# Changes to a minibinder against an IrrE N-terminal-like domain-containing protein

The target is an IrrE N-terminal-like domain-containing protein from Bacillota.

Target sequence: MQYEKLLIEADQHGVDIYEKPMQKRNKGLYCDKVIWINKYINTSTEKACVLAEELGHYHTSAGNILDQKNLNNIKQEKQARTWAYEKLVPLKKIIKAHKDGPKNKYELAEYLGVTEDFLEKAIERYIEKFGLSVKYKDYVICFEPLGVIEWFDNKNF

Starting binder sequence: MKFKYLKFSYLDGYEIIVEVPASELTDEVFQEIIVAKNKYKERLVKNGSKEKRHYLKWPFLLN

Modelled complex:
């Protein structure tokens, strides 16, 4: 489960995580190596996505004090979300999924252990960052529609 | 004449293989192939094609 793996990783970095009753609109909070996750989130999959975003704040604000003073809230949120997207939806897993895995975005989200919304947003961020496609080792990933390209010098199909 | 074969594997199981002369495979042509194969794939889905693997030659993919 992605949520449990992220909890272990947070502990290794000395980041304390608490599940707290929170207003419905507040999914999570990060401050100074402490994360609150809304205890009323219904699934561990959604909790994993929220935790990854809050860990994104920890990882993208290294040294925390100076980075937060130098960044506006919109930029800080984008940086944190980008970290989370790359953590839970890494390009290598997108490629692996195409080989013998899920048949649609819903099944891909299950394979990755994320919500469909999180997956859609991660792909949107990759398009913003890389454009229509990106090279990864011996592959090219196309993002819309999602697909993987391989090259061959002969007709071995 | 030497050829490159680009195999596009989509999540839903469709595969589109594009044969292109190696001398014609510039970065610009590669981007054109990406756009054109997406349009071709959209037509396959709309038409309900049961064939999953499609073999095409550049530039005829533009049609």
């Amino acid at each position: 489960m992605q949520y449990e793996k992220l909890l272990i990783e947070a502990d290794q970095h000395g980041v304390d995580i608490y599940e707290k009753p929170m207003q419905k609109r507040n999914k999570g909070l990060y401050c100074d190596k402490v994360i609150w996750i809304n205890k009323y989130i219904n699934t561990s999959t959604e909790k994993a996505c929220v935790l990854a975003e809050e860990l994104g704040h920890y990882h993208t604000s290294a040294g925390n004090i100076l980075d937060q003073k130098n960044l506006n809230n919109i930029k800080q949120e984008k940086q944190a979300r980008t970290w989370a997207y790359e953590k839970l939806v890494p390009l290598k897993k997108i490629i692996k999924a195409h080989k013998d895995g899920p048949k649609n975005k819903y099944e891909l989200a299950e394979y990755l252990g994320v919500t469909e919304d999180f997956l859609e947003k991660a792909i949107e961020r990759y398009i913003e960052k890389f454009g229509l496609s990106v090279k990864y080792k011996d592959y090219v990933i196309c993002f819309e529609p999602l697909g993987v390209i391989e090259w061959f010098d002969n007709k071995n199909f | 004449m030497k050829f490159k074969y680009l195999k596009f594997s989509y999540l839903d199981g469709y595969e589109i293989i594009v044969e292109v002369p190696a001398s014609e495979l510039t970065d610009e042509v590669f981007q054109e192939i990406i756009v054109a194969k997406n349009k071709y794939k959209e037509r396959l889905v709309k038409n309900g094609s049961k064939e999953k693997r499609h073999y095409l030659k550049w530039p005829f993919l533009l049609n």

Every structure and binding outcome described here is computed rather than measured.

## Trial 1: A36→S

With A36→S, predicted binding is essentially unchanged. Neither alanine nor serine at this position in binder helix 1 makes a lasting contact with the target. Elsewhere, binder Y55 loses its hydrogen bond to target K155 at no apparent cost. The starting design remains the parent, the best design so far and the basis for the next trial.

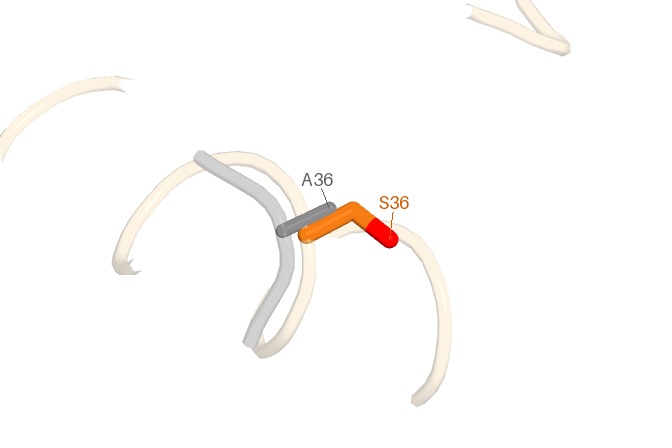
Close-up of A36→S, with the old side chain gray and the new one orange; target residues, blue when shown, are too distant to appear. Each close-up shows one of several predicted models, with close polar atoms joined by dashes; the text follows the consensus of the predictions, so the two can differ.

## Trial 2: F8→W/L11→Q/N38→H

F8→W/L11→Q/N38→H is predicted to destabilize the complex severely. In the parent, binder F8 in strand 1 rests against target I149, and binder N38 in helix 1 meets target P145. The binder's loop residue L11 nestles among target H98, P102, N104 and L108. Polar glutamine may suit that partly nonpolar site poorly, and tryptophan may crowd the strand. However, the variant cannot be placed reliably on the target, and no single change can be blamed.

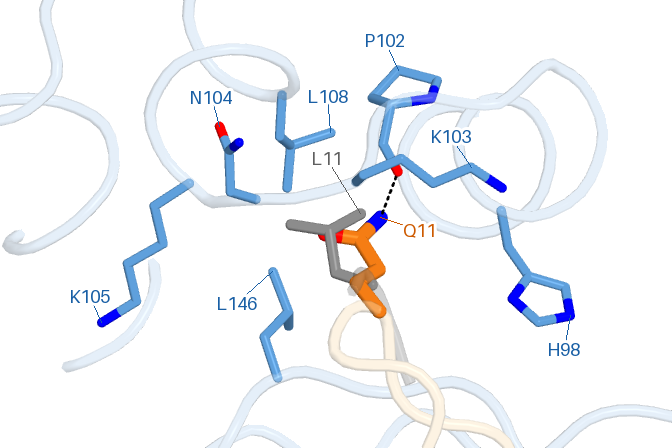
L11→Q with nearby target residues, including H98, P102, N104 and L108.

## Trial 3: L6→Y/D12→E/N38→L

L6→Y/D12→E/N38→L is expected to reduce affinity. In the parent, L6 in strand 1 lies against target W151, loop residue D12 grazes target K103, and N38 contacts target P145. A larger, more polar tyrosine might fit less well beside the tryptophan, but the variant's binding geometry is too uncertain to confirm this.

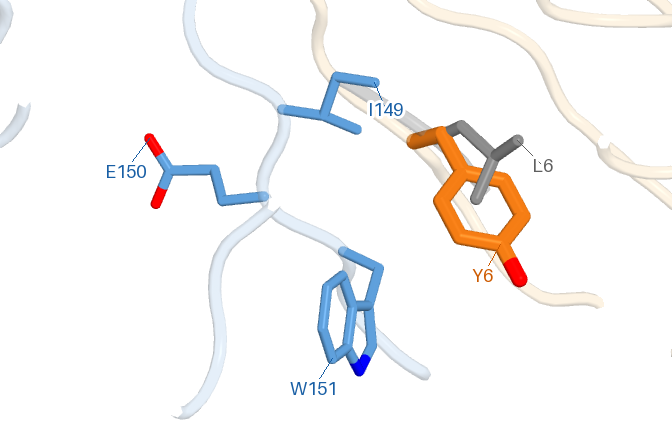
L6→Y beside target I149, E150 and W151.

## Trial 4: L6→R/F30→M

L6→R/F30→M is computed to be strongly unfavorable. Both original binder residues touch target W151, and F30, in helix 1, also covers target V140 and I149. Arginine brings a charge to this hydrophobic patch, while methionine replaces a rigid aromatic ring with a flexible chain. Either could weaken the packing, although the variant yields no dependable arrangement to inspect.

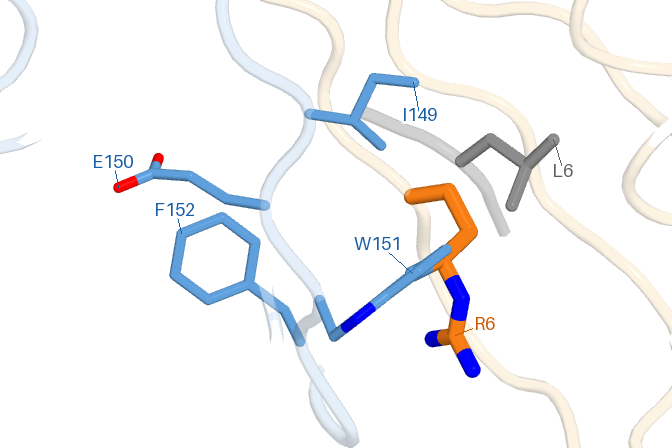
L6→R beside target I149, E150, W151 and F152.

## Trial 5: S9→R/L61→F

Predicted binding is reduced by S9→R/L61→F. Binder S9, in strand 1, forms a main-chain hydrogen bond with target V148. Arginine keeps it and adds a hydrogen bond to the backbone of target H98, but brings its positive charge close to target K103. Binder L11 and R53 also gain hydrogen bonds, to the backbones of target L146 and F157 respectively. Charge repulsion may outweigh these gains. Binder loop position 61 has no persistent target contact with either side chain, though an indirect effect remains possible.

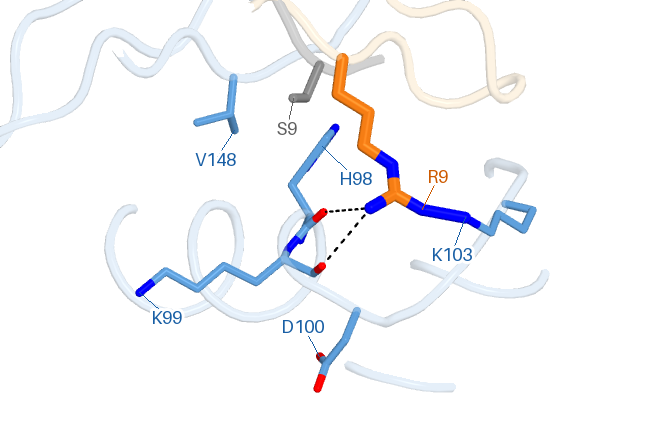
S9→R with nearby target residues, including H98, K103 and V148.

## Trial 6: P21→V/Y55→I

P21→V/Y55→I is expected to enhance affinity. Binder Y55, in strand 3, lies against target K155 and F157 and hydrogen-bonds to the lysine. Isoleucine retains only the nonpolar contact with F157. Meanwhile, binder R53 gains a hydrogen bond to the backbone of target F157, and binder I34 loses contact with target C142.

Position 21, in binder strand 2, does not engage the target before or after. Valine and isoleucine both favor β-strands, so better support for the binder's sheet is plausible, but their contributions cannot be separated. Both changes are carried forward.

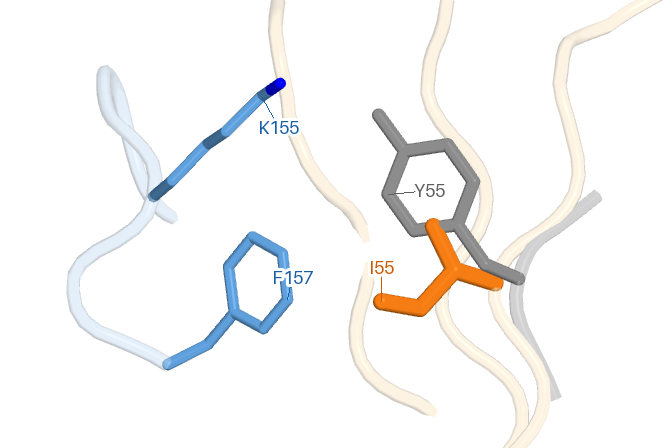
Y55→I beside target K155 and F157.

## Trial 7: K4→I/N38→H

K4→I/N38→H leaves predicted binding about the same. In binder strand 1, the salt bridge from K4 to target D153 gives way to simple packing, and neighboring Y5 loses its contact with that aspartate. Binder H38 keeps the contact with target P145 and also reaches target C142. The changes may offset each other, or each may matter little. Neither is kept.

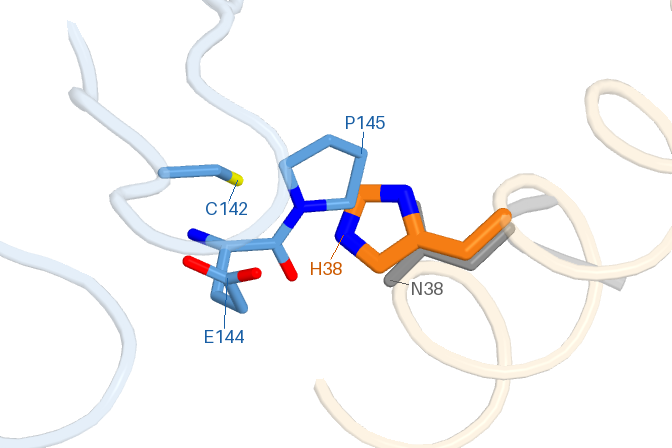
N38→H beside target C142, E144 and P145.

## Trial 8: Y5→M/I17→T/I55→V

Y5→M/I17→T/I55→V is expected to reduce affinity sharply. The parent's residues, from strands 1, 2 and 3, converge on target F157. Binder Y5 also lies along target F152 through K155 and shares a main-chain hydrogen bond with F152. Removing its ring while shrinking both isoleucines probably erodes this cluster, although no trustworthy placement of the variant is available to show it.

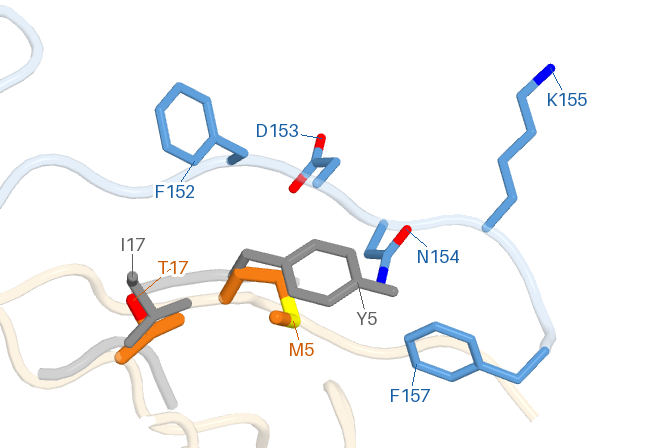
Y5→M and I17→T with target F152, D153, N154, K155 and F157.

## Trial 9: K41→Y

K41→Y is predicted to stabilize the complex. Lysine at this position in binder helix 1 has no consistent target partner, whereas tyrosine settles against target P145. Aromatic rings pair well with proline rings, which likely explains the benefit. Binder L11 also shifts, gaining contact with target H98 and losing it with target K105. This variant becomes the parent.

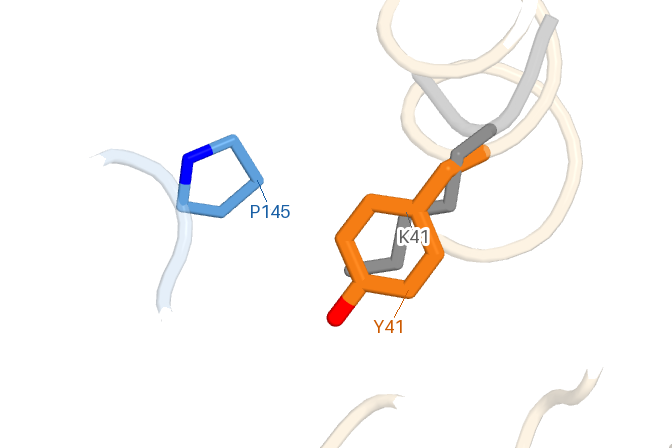
K41→Y beside target P145.

## Trial 10: Y41→H

Y41→H is computed to be unfavorable. The smaller, more polar histidine only brushes target P145, supporting the inference that tyrosine helps by covering the proline. Binder L11 trades target H98 for K105 again and gains a main-chain hydrogen bond with target L146, which apparently does not compensate. The binder keeps Y41.

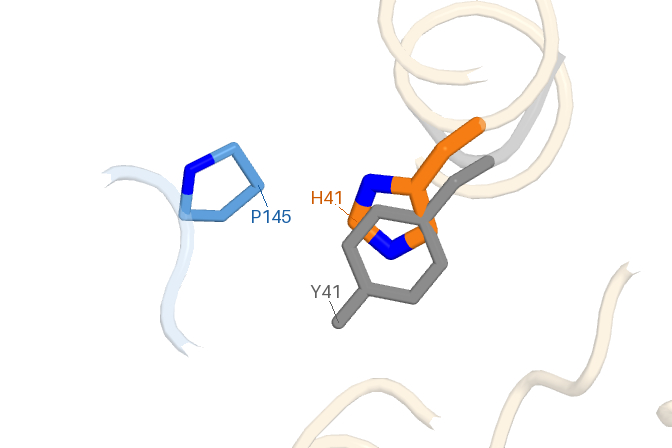
Y41→H beside target P145.

## Trial 11: L61→K

L61→K is computed to be roughly neutral. Neither side chain at this binder loop position holds a contact with the target, which may explain why a charge can replace a hydrophobic group. The parent is retained.

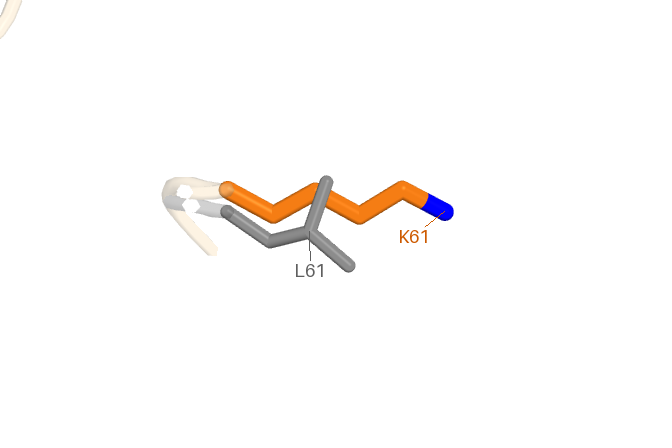
L61→K, with no target residue near enough to draw.

## Trial 12: A36→S/E42→L

Predicted binding is greatly reduced by A36→S/E42→L. Both positions lie in binder helix 1, and neither engages the target steadily in the parent. Serine adds no contact, and leucine merely skims target P145. The contacts do not explain so large a loss.

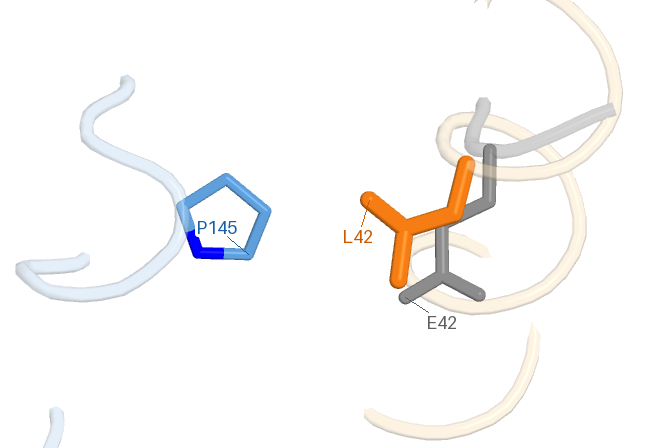
E42→L, from the paired change, beside target P145.

## Trial 13: E42→L

With E42→L alone, predicted binding is about unchanged. Like the glutamate it replaces, binder L42 finds no lasting partner on the target, although binder L11 picks up a contact with target K103. Leucine by itself therefore does not reproduce the loss in trial 12. The parent stays as it is.

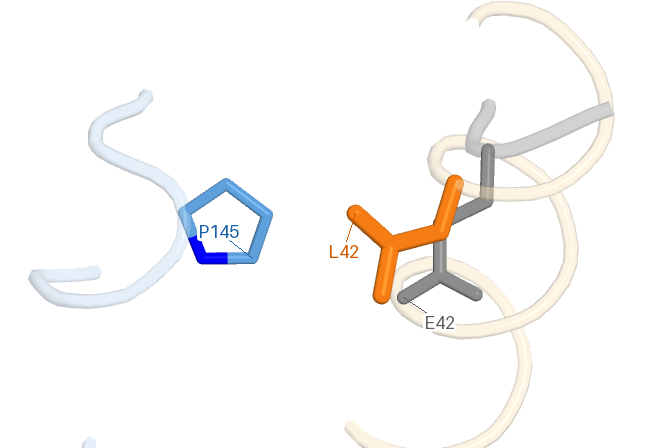
E42→L alone, beside target P145.

## Trial 14: A36→S

A36→S, now made in the parent carrying V21, Y41 and I55, is again expected to have little effect on affinity. Binder position 36 still does not engage the target, and serine is not adopted. Each change from trial 12 is thus tolerated alone. Their joint penalty may reflect a combined effect on the helix or variability in the prediction.

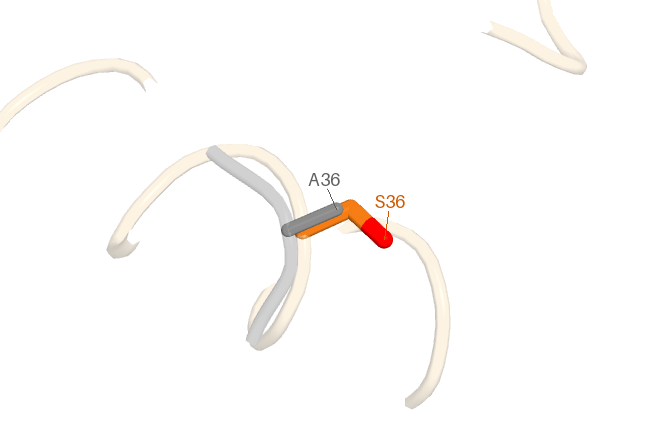
A36→S, with no target residue within drawing range.

## Trial 15: L11→F/R53→E/I55→L

L11→F/R53→E/I55→L is predicted to destabilize the complex. Binder F11 keeps leucine's contacts with target H98, L108 and L146, extends to I94, A97, G147 and V148, and exchanges packing against target N104 for a main-chain hydrogen bond. In binder strand 3, E53 loses both the packing and the backbone hydrogen bond that arginine makes with target F157, while L55 still touches that residue. Binder N38 also loses contact with target P145.

The losses may outweigh phenylalanine's broader reach, but the trial does not isolate any change. None is kept.

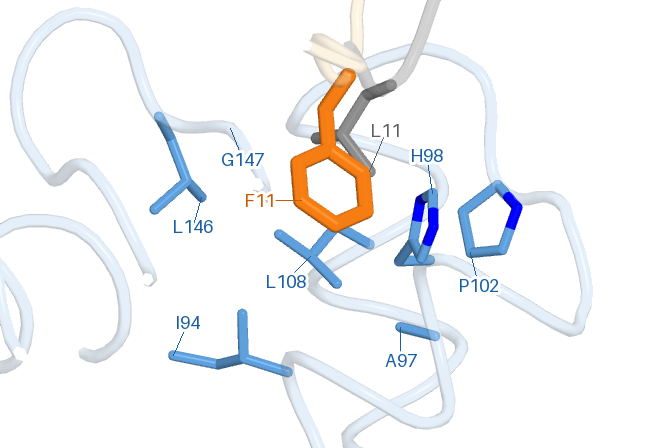
L11→F among target I94, A97, H98, P102, L108, L146 and G147.

## Trial 16: M1→P/K37→A/E42→L

M1→P/K37→A/E42→L is expected to enhance affinity substantially. The binder's first residue has no stable target contact in either form. In helix 1, alanine removes a lysine that only grazes target C142, and L42 now rests against target P145 alongside binder N38 and Y41. Binder Y10 moves from target P145 to G147, while binder L11 and F30 gain contacts with target K103 and V140 respectively.

Because E42→L alone is neutral, the gain appears to require at least one of the other changes. Alanine may stabilize the helix or let it sit closer, bringing leucine onto the proline, but a role for M1→P cannot be excluded. All three changes are kept.

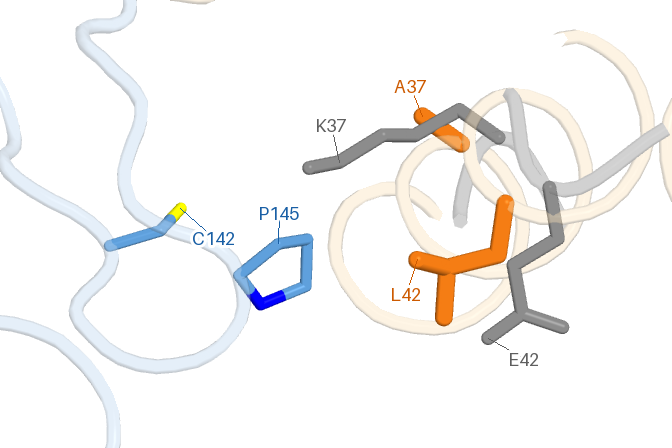
E42→L and K37→A beside target C142 and P145.

## P21→V/Y55→I/K41→Y/M1→P/K37→A/E42→L

The design from trial 16 is the best overall, with a confidently modelled interface and much better predicted binding than the starting design.

Final binder sequence: PKFKYLKFSYLDGYEIIVEVVASELTDEVFQEIIVAANKYYLRLVKNGSKEKRHILKWPFLLN

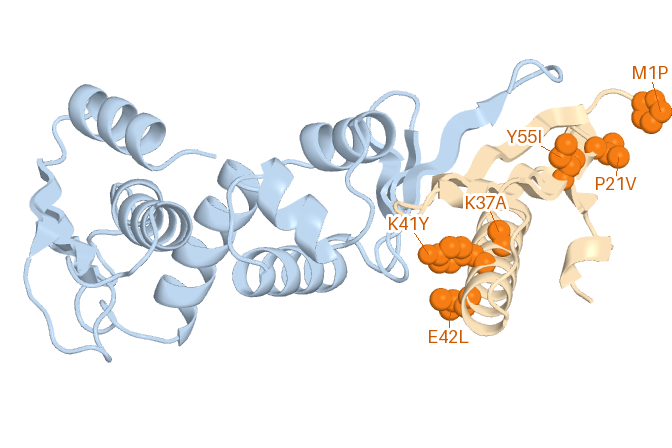
The whole final complex, with the target pale blue, the binder pale orange and side chains that differ from the start as orange spheres.

The predictions favor a binder that pairs a strand with the target's, through main-chain hydrogen bonds from binder Y5, K7 and S9 to target F152, E150 and V148. Hydrophobic side chains flank this pairing, with binder L6, F8, F30 and I34 covering the patch formed by target V140, I149 and W151. Binder L11 supplies a nonpolar side chain near target H98 and L108.

Around target F157, the favored binder residues are aromatic Y5, branched I17 and I55, and R53, which hydrogen-bonds to the target backbone. At target P145, the predictions prefer tyrosine to lysine or histidine at binder position 41, and favor L42 when it accompanies P1 and A37.

The predictions argue against pairing S36 with L42 in the binder. More tentatively, since these changes occur only in combinations, they disfavor charged or polar residues at binder positions 6 and 11, arginine at position 9 near target K103, and changes that thin the cluster around target F157. Added contacts alone do not guarantee better predicted binding.